Scientist: The surface our minibinder covers, on an N-acetyltransferase from Ancylomarina, has a patch rich in arginine and lysine beside a stretch of aromatic side chains.

Target sequence: MDQPNQKNQLSFQPLNISNFSDFEYLFAERGTCNGCWCMYWRLQAEEFEAGKGEKNRLAMKAMVESGELAGIIVYNANEPIGWCSFGNREHFPRLPKSEELLEIEDRNAWVITCLFVKRNWRRRGVKRALLKHLIDYCGMQGAKVIEGYPCNSTFSKYPDAFAWTGISKAYKAVGFKEVAKETGNRPFMRCYL

Starting binder: GIDFEEIAEGNTIDELREIIYDYFDNRGLYDDDLDVDEMTEDEVKKAFIAVLKRLEAEIKAAQ

This is the structural model for those sequences.
């Protein structure tokens, strides 16, 4: 008769006004990321650096208040345990234009830029579940392609190649493929729907 | 080549724990008996260097 323990089942909610404090909690658990608030790709470099901390937080909050899709929070029962930031590619002006995407209608290209799971919830399949859910969610929003430009945690002395090798495996496990063309100092991931 | 000890010294112990957990998480290595939060600092450093050696091997294999 007993149902499975619901405290061990994942649920997903888009970021909105009512759950913004859960995002703030998760961002603090991530170690603040030097005040980035997932705005690195959404702002040009000068504006991003000038706004680190409170200004970037307010910018993210303003996006959410306007009704713009900014991310998805994953929960275990009522506990927020992870976050993925994403949006339509047109909202990421820091990204270079892609010749391969010119044949896809402008509003049908989406981008994932942040992916975080609380440390005590890692190695439980949460990251893959979050990515799978995001793919489905973006598909329902009309996405024809999703690109991944994941940012690692900021570490003092850690080679980018080491970080990329791990992150690319997580994306590949849910159907993304590595794109040979690099943006900056590493390749990126792409998934066609 | 790569000075793994220098990388370890350039990061806090908590940062090393994060990297160790991410290594396993990104590879879908679940049900691991490894509890990095209960390791001593010396154990964390040893585990971290083992992870770096594995990462270096992965990068070489992909070339």
């Amino acid at each position: 008769m007993d149902q499975p323990n619901q405290k061990n089942q994942l649920s997903f909610q888009p970021l909105n006004i009512s759950n913004f404090s859960d995002f703030e909690y998760l961002f603090a658990e991530r170690g603040t990321c030097n005040g980035c608030w997932c705005m690195y790709w959404r702002l040009q470099a000068e504006e991003f650096e000038a706004g680190k901390g409170e200004k970037n937080r307010l910018a993210m909050k303003a996006m959410v208040e306007s009704g713009e899709l900014a991310g998805i929070i994953v929960y275990n029962a009522n506990e927020p345990i992870g976050w993925c930031s994403f949006g339509n590619r047109e909202h990421f002006p820091r990204l270079p234009k892609s010749e391969e995407l010119l044949e896809i209608e402008d509003r049908n290209a989406w981008v994932i830029t942040c992916l975080f799971v609380k440390r005590n919830w890692r190695r439980r399949g949460v990251k893959r579940a979050l990515l799978k859910h995001l793919i489905d969610y973006c598909g329902m929003q009309g996405a024809k392609v999703i690109e991944g430009y994941p940012c690692n945690s900021t570490f003092s002395k850690y080679p980018d190649a080491f970080a990329w090798t791990g992150i690319s495996k997580a994306y590949k496990a849910v159907g993304f493929k590595e794109v040979a063309k690099e943006t900056g100092n590493r390749p990126f991931m792409r998934c066609y729907l | 080549g790569i000075d793994f000890e220098e990388i370890a010294e350039g990061n806090t112990i908590d940062e090393l724990r994060e990297i160790i957990y991410d290594y396993f998480d990104n590879r879908g290595l679940y049900d691991d008996d490894l509890d990095v939060d209960e390791m001593t600092e010396d154990e964390v450093k040893k585990a971290f260097i083992a992870v770096l050696k594995r990462l270096e091997a992965e990068i070489k294999a992909a070339q």

Colleague: The binder's second helix lies along the basic patch, while its first and third meet the aromatic stretch. All structures and outcomes here are model predictions, plausible but never measured.

Scientist: I only have budget for mutants that improve on the incumbent, our best design so far. Does Y to E at position 30 qualify? That loop tyrosine rests against target R123 and G125.

Colleague: It doesn't; predicted binding is flat. E30 touches target R123 and R124 and forms a salt bridge with K7, perhaps just offsetting the lost ring.

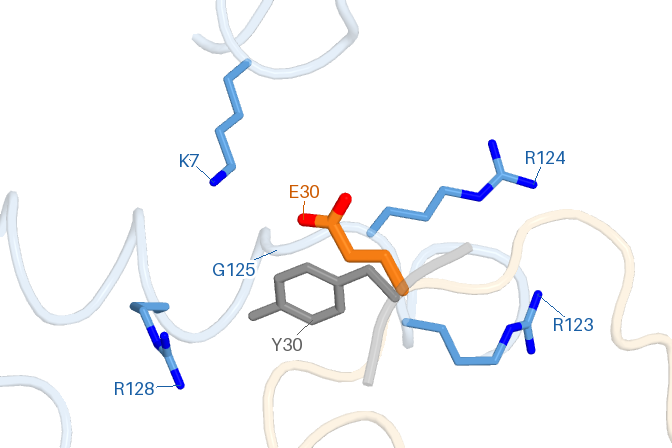
Y to E at position 30 near target K7, R123 and R124, with the old side chain gray, the new orange and target residues blue. Dashes in these pictures mark polar contacts in a single prediction; the description keeps to bonds found in a majority of the models.

Scientist: Characterise N to D at position 11, a loop residue grazing target F155, S156 and K157.

Colleague: Very unfavourable: predicted binding suffers badly, and the mutant has no reliable placement. A charge may be costly to bury there.

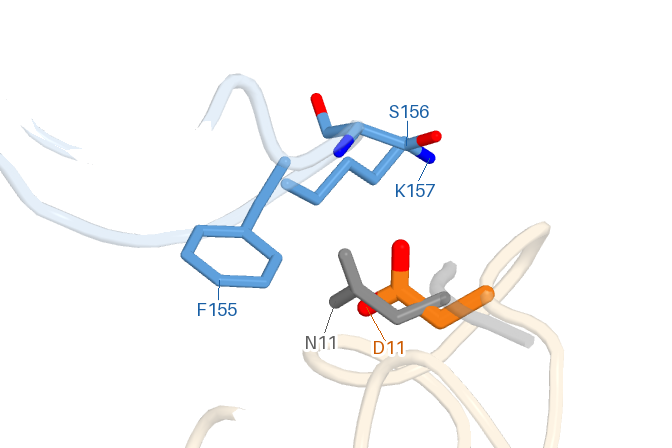
N to D at position 11, with target F155, S156 and K157.

Scientist: Do R to N at position 17, D to E at 25 and D to A at 31 together disrupt association? R17 brushes target R119, and D31 brushes R123. D25 touches target R122 and R123, hydrogen-bonds to R123's backbone and pairs with K127.

Colleague: Yes, modelled association is disrupted, leaving the pose uncertain. Lengthening the well-connected D25 is a suspect, but no substitution is isolated.

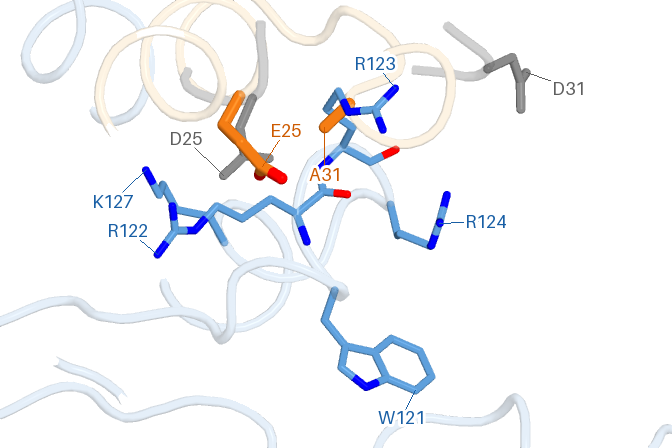
D to E at position 25 and D to A at 31, with target R122, R123 and K127.

Scientist: Does E to D at position 18 qualify as an improvement? This second-helix glutamate contacts target F155 and forms salt bridges with R119 and R122.

Colleague: It doesn't; expected binding is level. D18 loses F155 but keeps both bridges, and its backbone hydrogen-bonds to R122. Either acid apparently reaches the arginines.

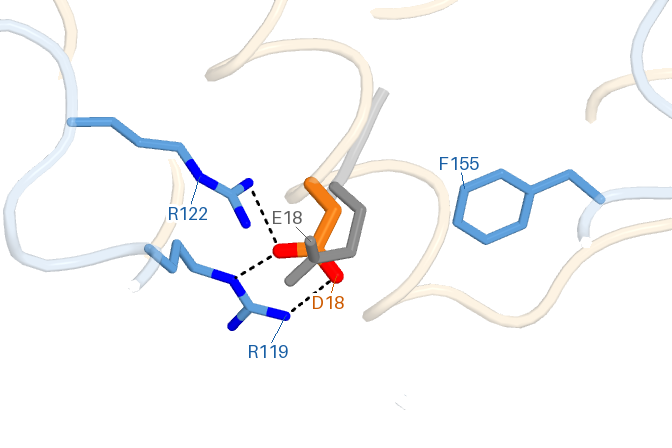
E to D at position 18, with target R119, R122 and F155.

Scientist: How would you characterise F to L at position 4, D to E at 14 and D to P at 25? F4 leans on target F162, D14 pairs with R119, and D25 holds the basic patch.

Colleague: Unfavourable: computed binding suffers, with no dependable pose. Proline removes a carboxylate and could distort the helix, though the other substitutions may contribute.

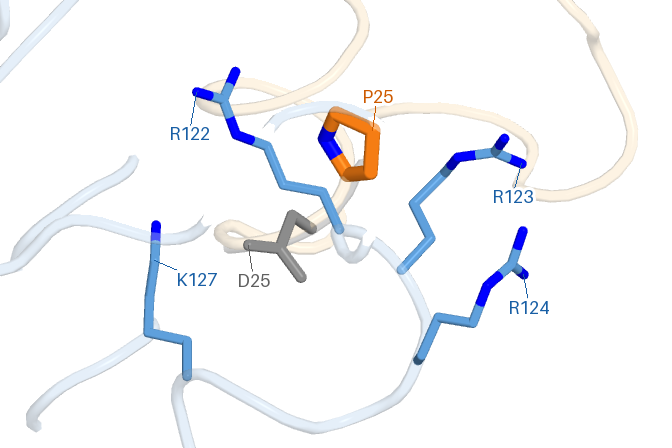
D to P at position 25, with target R122, R123 and K127.

Scientist: Does I to L at position 7, where the first helix meets target P159, disrupt association?

Colleague: No, predicted association is essentially unaffected. L7 keeps P159 and adds target K157, which binder E6 also pairs with. Those additions bring no clear benefit, so the starting design remains the incumbent.

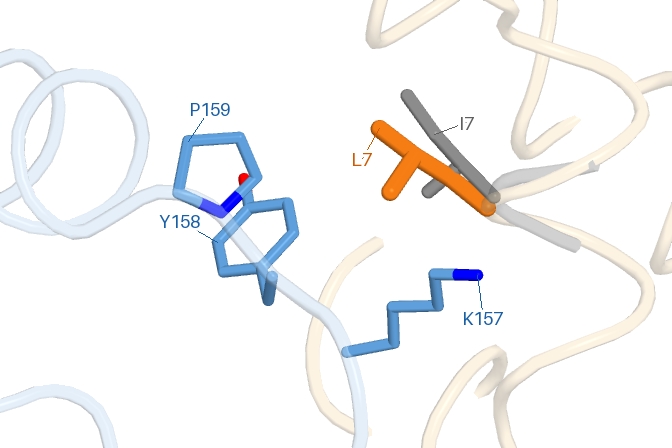
I to L at position 7, with target K157, Y158 and P159.

Scientist: Is E to W at position 18, replacing the acid that bridges target R119 and R122, worth my budget?

Colleague: It isn't; predicted binding goes down, and the placement becomes doubtful. Since aspartate is tolerated, lost charge or added bulk is the likely cause.

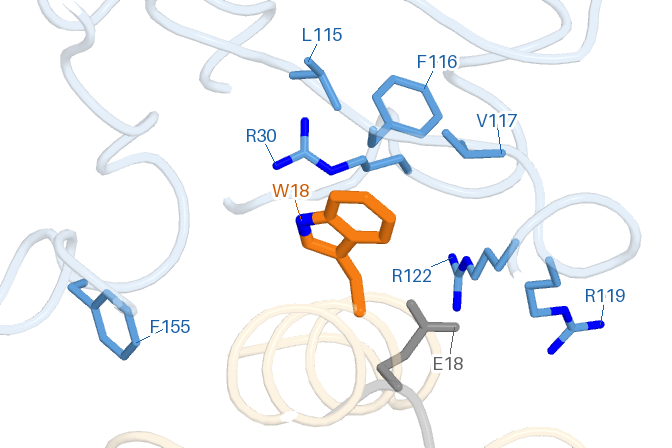
E to W at position 18, with target R119, R122 and F155.

Scientist: Describe the effect of I to L at position 19, where the second helix presses on target F155 and Y158.

Colleague: Neutral: modelled binding is about the same. Leucine meets both rings too, suggesting that either hydrophobic shape fits.

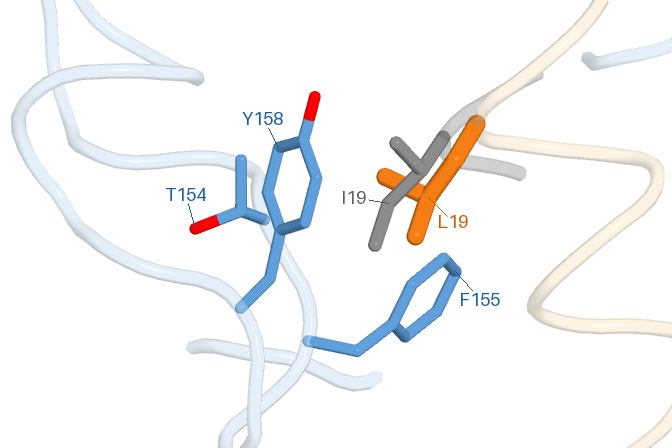
I to L at position 19, with target F155 and Y158.

Scientist: Does N to I at position 26 disrupt association? This second-helix asparagine hydrogen-bonds to target K127 and sits against G166 and A170.

Colleague: Yes, severely in the prediction, and no convincing pose emerges. Isoleucine's side chain cannot hydrogen-bond to the lysine, and its branching may crowd the site.

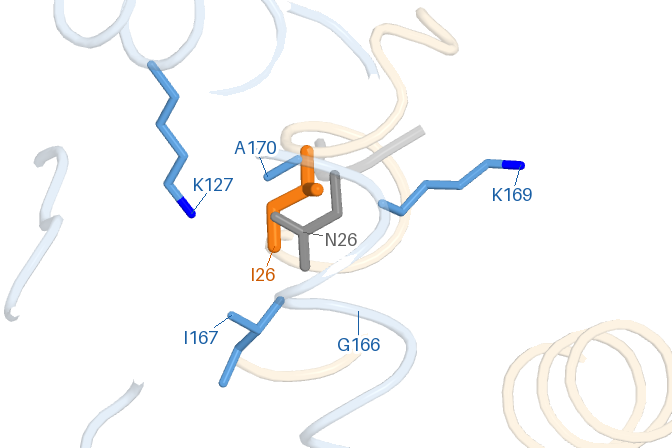
N to I at position 26, with target K127, G166 and A170.

Scientist: Do D to E at position 14, E to Q at 15 and N to D at 26 qualify? The old residues engage target R119, F155 and K127, respectively.

Colleague: They qualify; predicted binding goes up, making this mutant the incumbent. E14 and Q15 keep those partners. D26 forms a salt bridge with target K127, and its backbone hydrogen-bonds to R128, while binder E58 gains a hydrogen bond to target T165. The new charge pair is a plausible reason, but the three substitutions can't be separated.

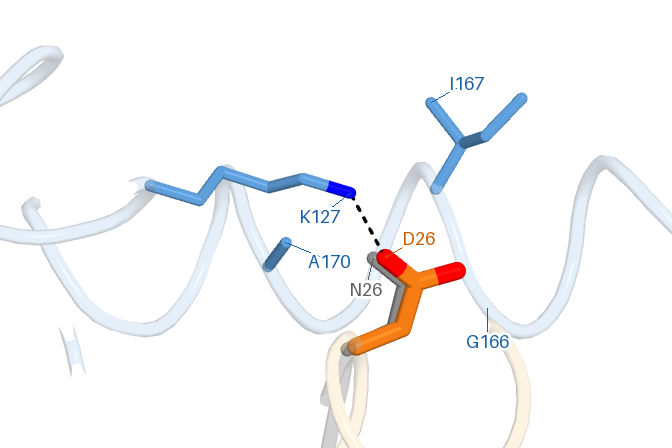
N to D at position 26, with target K127, G166 and I167.

Scientist: Characterise L to Q at position 55, where the third helix lies against target Y158 and F162.

Colleague: Favourable: computed binding improves, and the incumbent takes this substitution. Q55 still touches F162 and hydrogen-bonds to its backbone and to Y158. Binder E56 now meets F162 too. The amide probably satisfies polar groups among the rings, which leucine cannot.

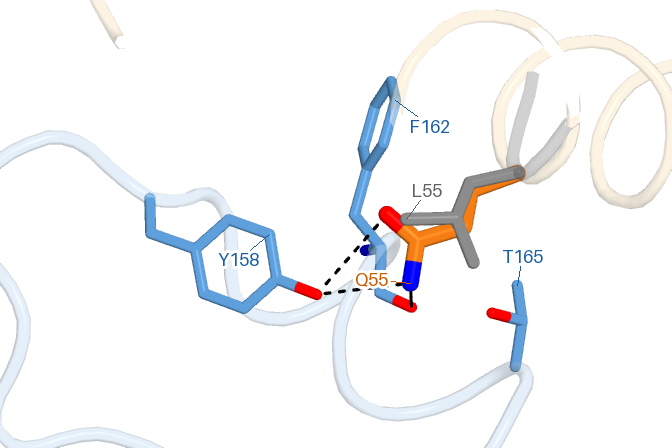
L to Q at position 55, with target Y158, F162 and T165.

Scientist: Do D to N at position 26, Y to D at 30 and L to Q at 52 disrupt association? D26 pairs with target K127, Y30 covers R123 and G125, and L52 contacts Y158 and F162.

Colleague: Yes, predicted association is heavily disrupted, with no trustworthy pose. The mutant gives up a charge pair, a ring and a hydrophobic side chain at once, so the blame is unresolved.

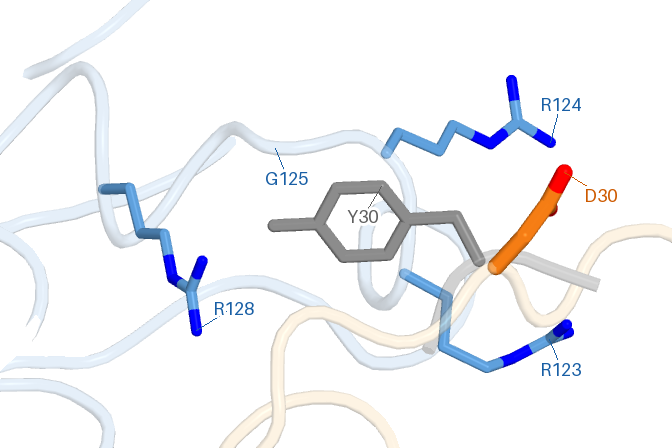
Y to D at position 30, with target R123, R124 and G125.

Scientist: Would L to Q at position 29, Q to T at 55 and E to H at 58 merit the budget? L29 skims target R123, Q55 bonds to Y158 and F162, and E58 to T165.

Colleague: They wouldn't; expected binding falls sharply, and the pose is unreliable. Threonine may be too short for glutamine's hydrogen bonds, though any of the three could matter.

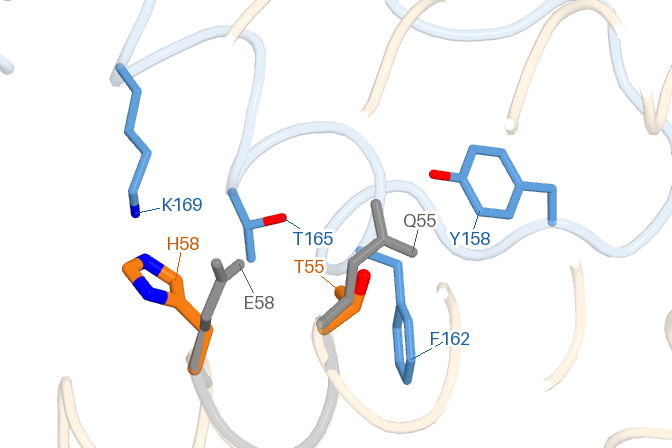
Q to T at position 55 and E to H at 58, with target Y158, F162 and T165.

Scientist: What is the effect of E to Y at position 56, a third-helix residue touching target F162?

Colleague: Strongly unfavourable: modelled binding suffers greatly, without a settled pose. Two rings might seem a natural pair, but tyrosine may not fit. The contacts don't tell us.

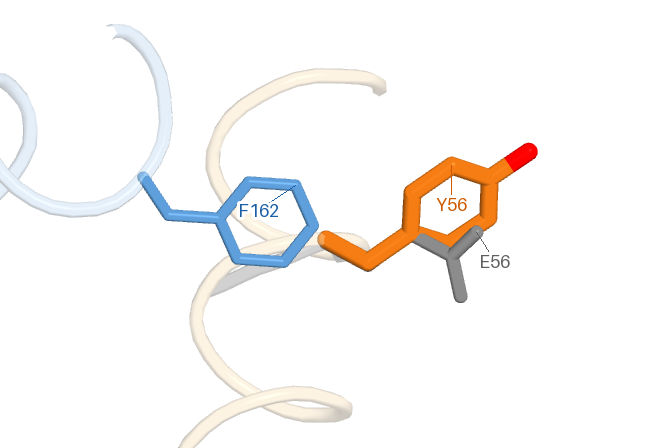
E to Y at position 56, with target F162.

Scientist: Does D to I at position 32, a loop residue only just reaching target R123, disrupt association?

Colleague: No, predicted association is promoted, and this becomes the incumbent. I32's backbone hydrogen-bonds to R123, while binder D31 loses such a bond. Binder D26 gains a hydrogen bond to the backbone of target I167, and E18 loses F155. The isoleucine side chain makes no evident target contact, so it may act by reshaping the loop.

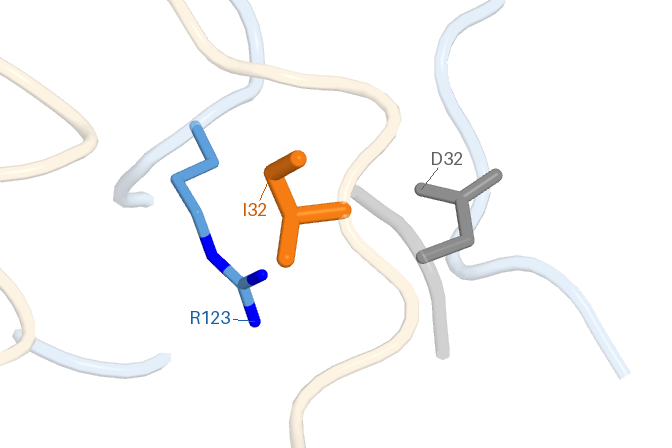
D to I at position 32, with target R123.

Scientist: Does A to I at position 8 qualify? That first-helix alanine has no consistent contact with the target.

Colleague: It doesn't; predicted binding drops steeply. I8 has no stable contact either, but binder F4 loses target F162, and D26 loses I167. The bulk may shift the binder's helices.

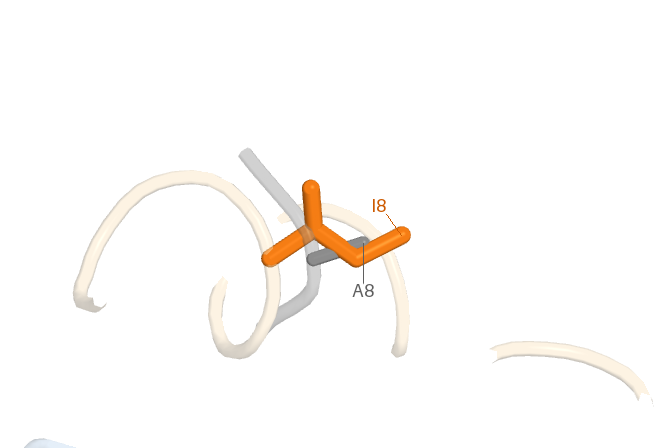
A to I at position 8, with no target residue close enough to draw.

Scientist: Which design comes out best overall?

Colleague: The one carrying E14, Q15, D26, I32 and Q55. It is predicted to bind far better than the start, with a confidently modelled interface.

Its sequence: GIDFEEIAEGNTIEQLREIIYDYFDDRGLYDIDLDVDEMTEDEVKKAFIAVLKRQEAEIKAAQ

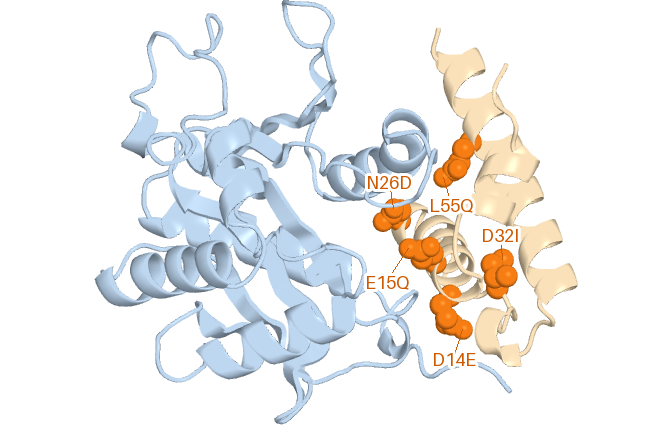
The final complex, target pale blue and binder pale orange, with side chains that differ from the start as orange spheres.

Scientist: So what does this target want from a binder?

Colleague: The predictions favour acids along the second helix: binder positions 14 and 18 facing target R119, 18 and 22 facing R122, and aspartates at 25 and 26 facing K127. The following loop holds target R123 through backbone hydrogen bonds, with isoleucine preferred to aspartate at 32.

The aromatic stretch suits hydrophobic side chains at binder positions 2, 4, 7, 19, 52 and 59, plus glutamine at 55 to hydrogen-bond with target Y158 and F162. Binder E58 pairs with target T165 and K169.

The predictions argue against aspartate at binder position 11, tryptophan at 18, isoleucine at 8 or 26, and tyrosine at 56. Replacing D25 also looks risky, though that evidence comes only from combined substitutions.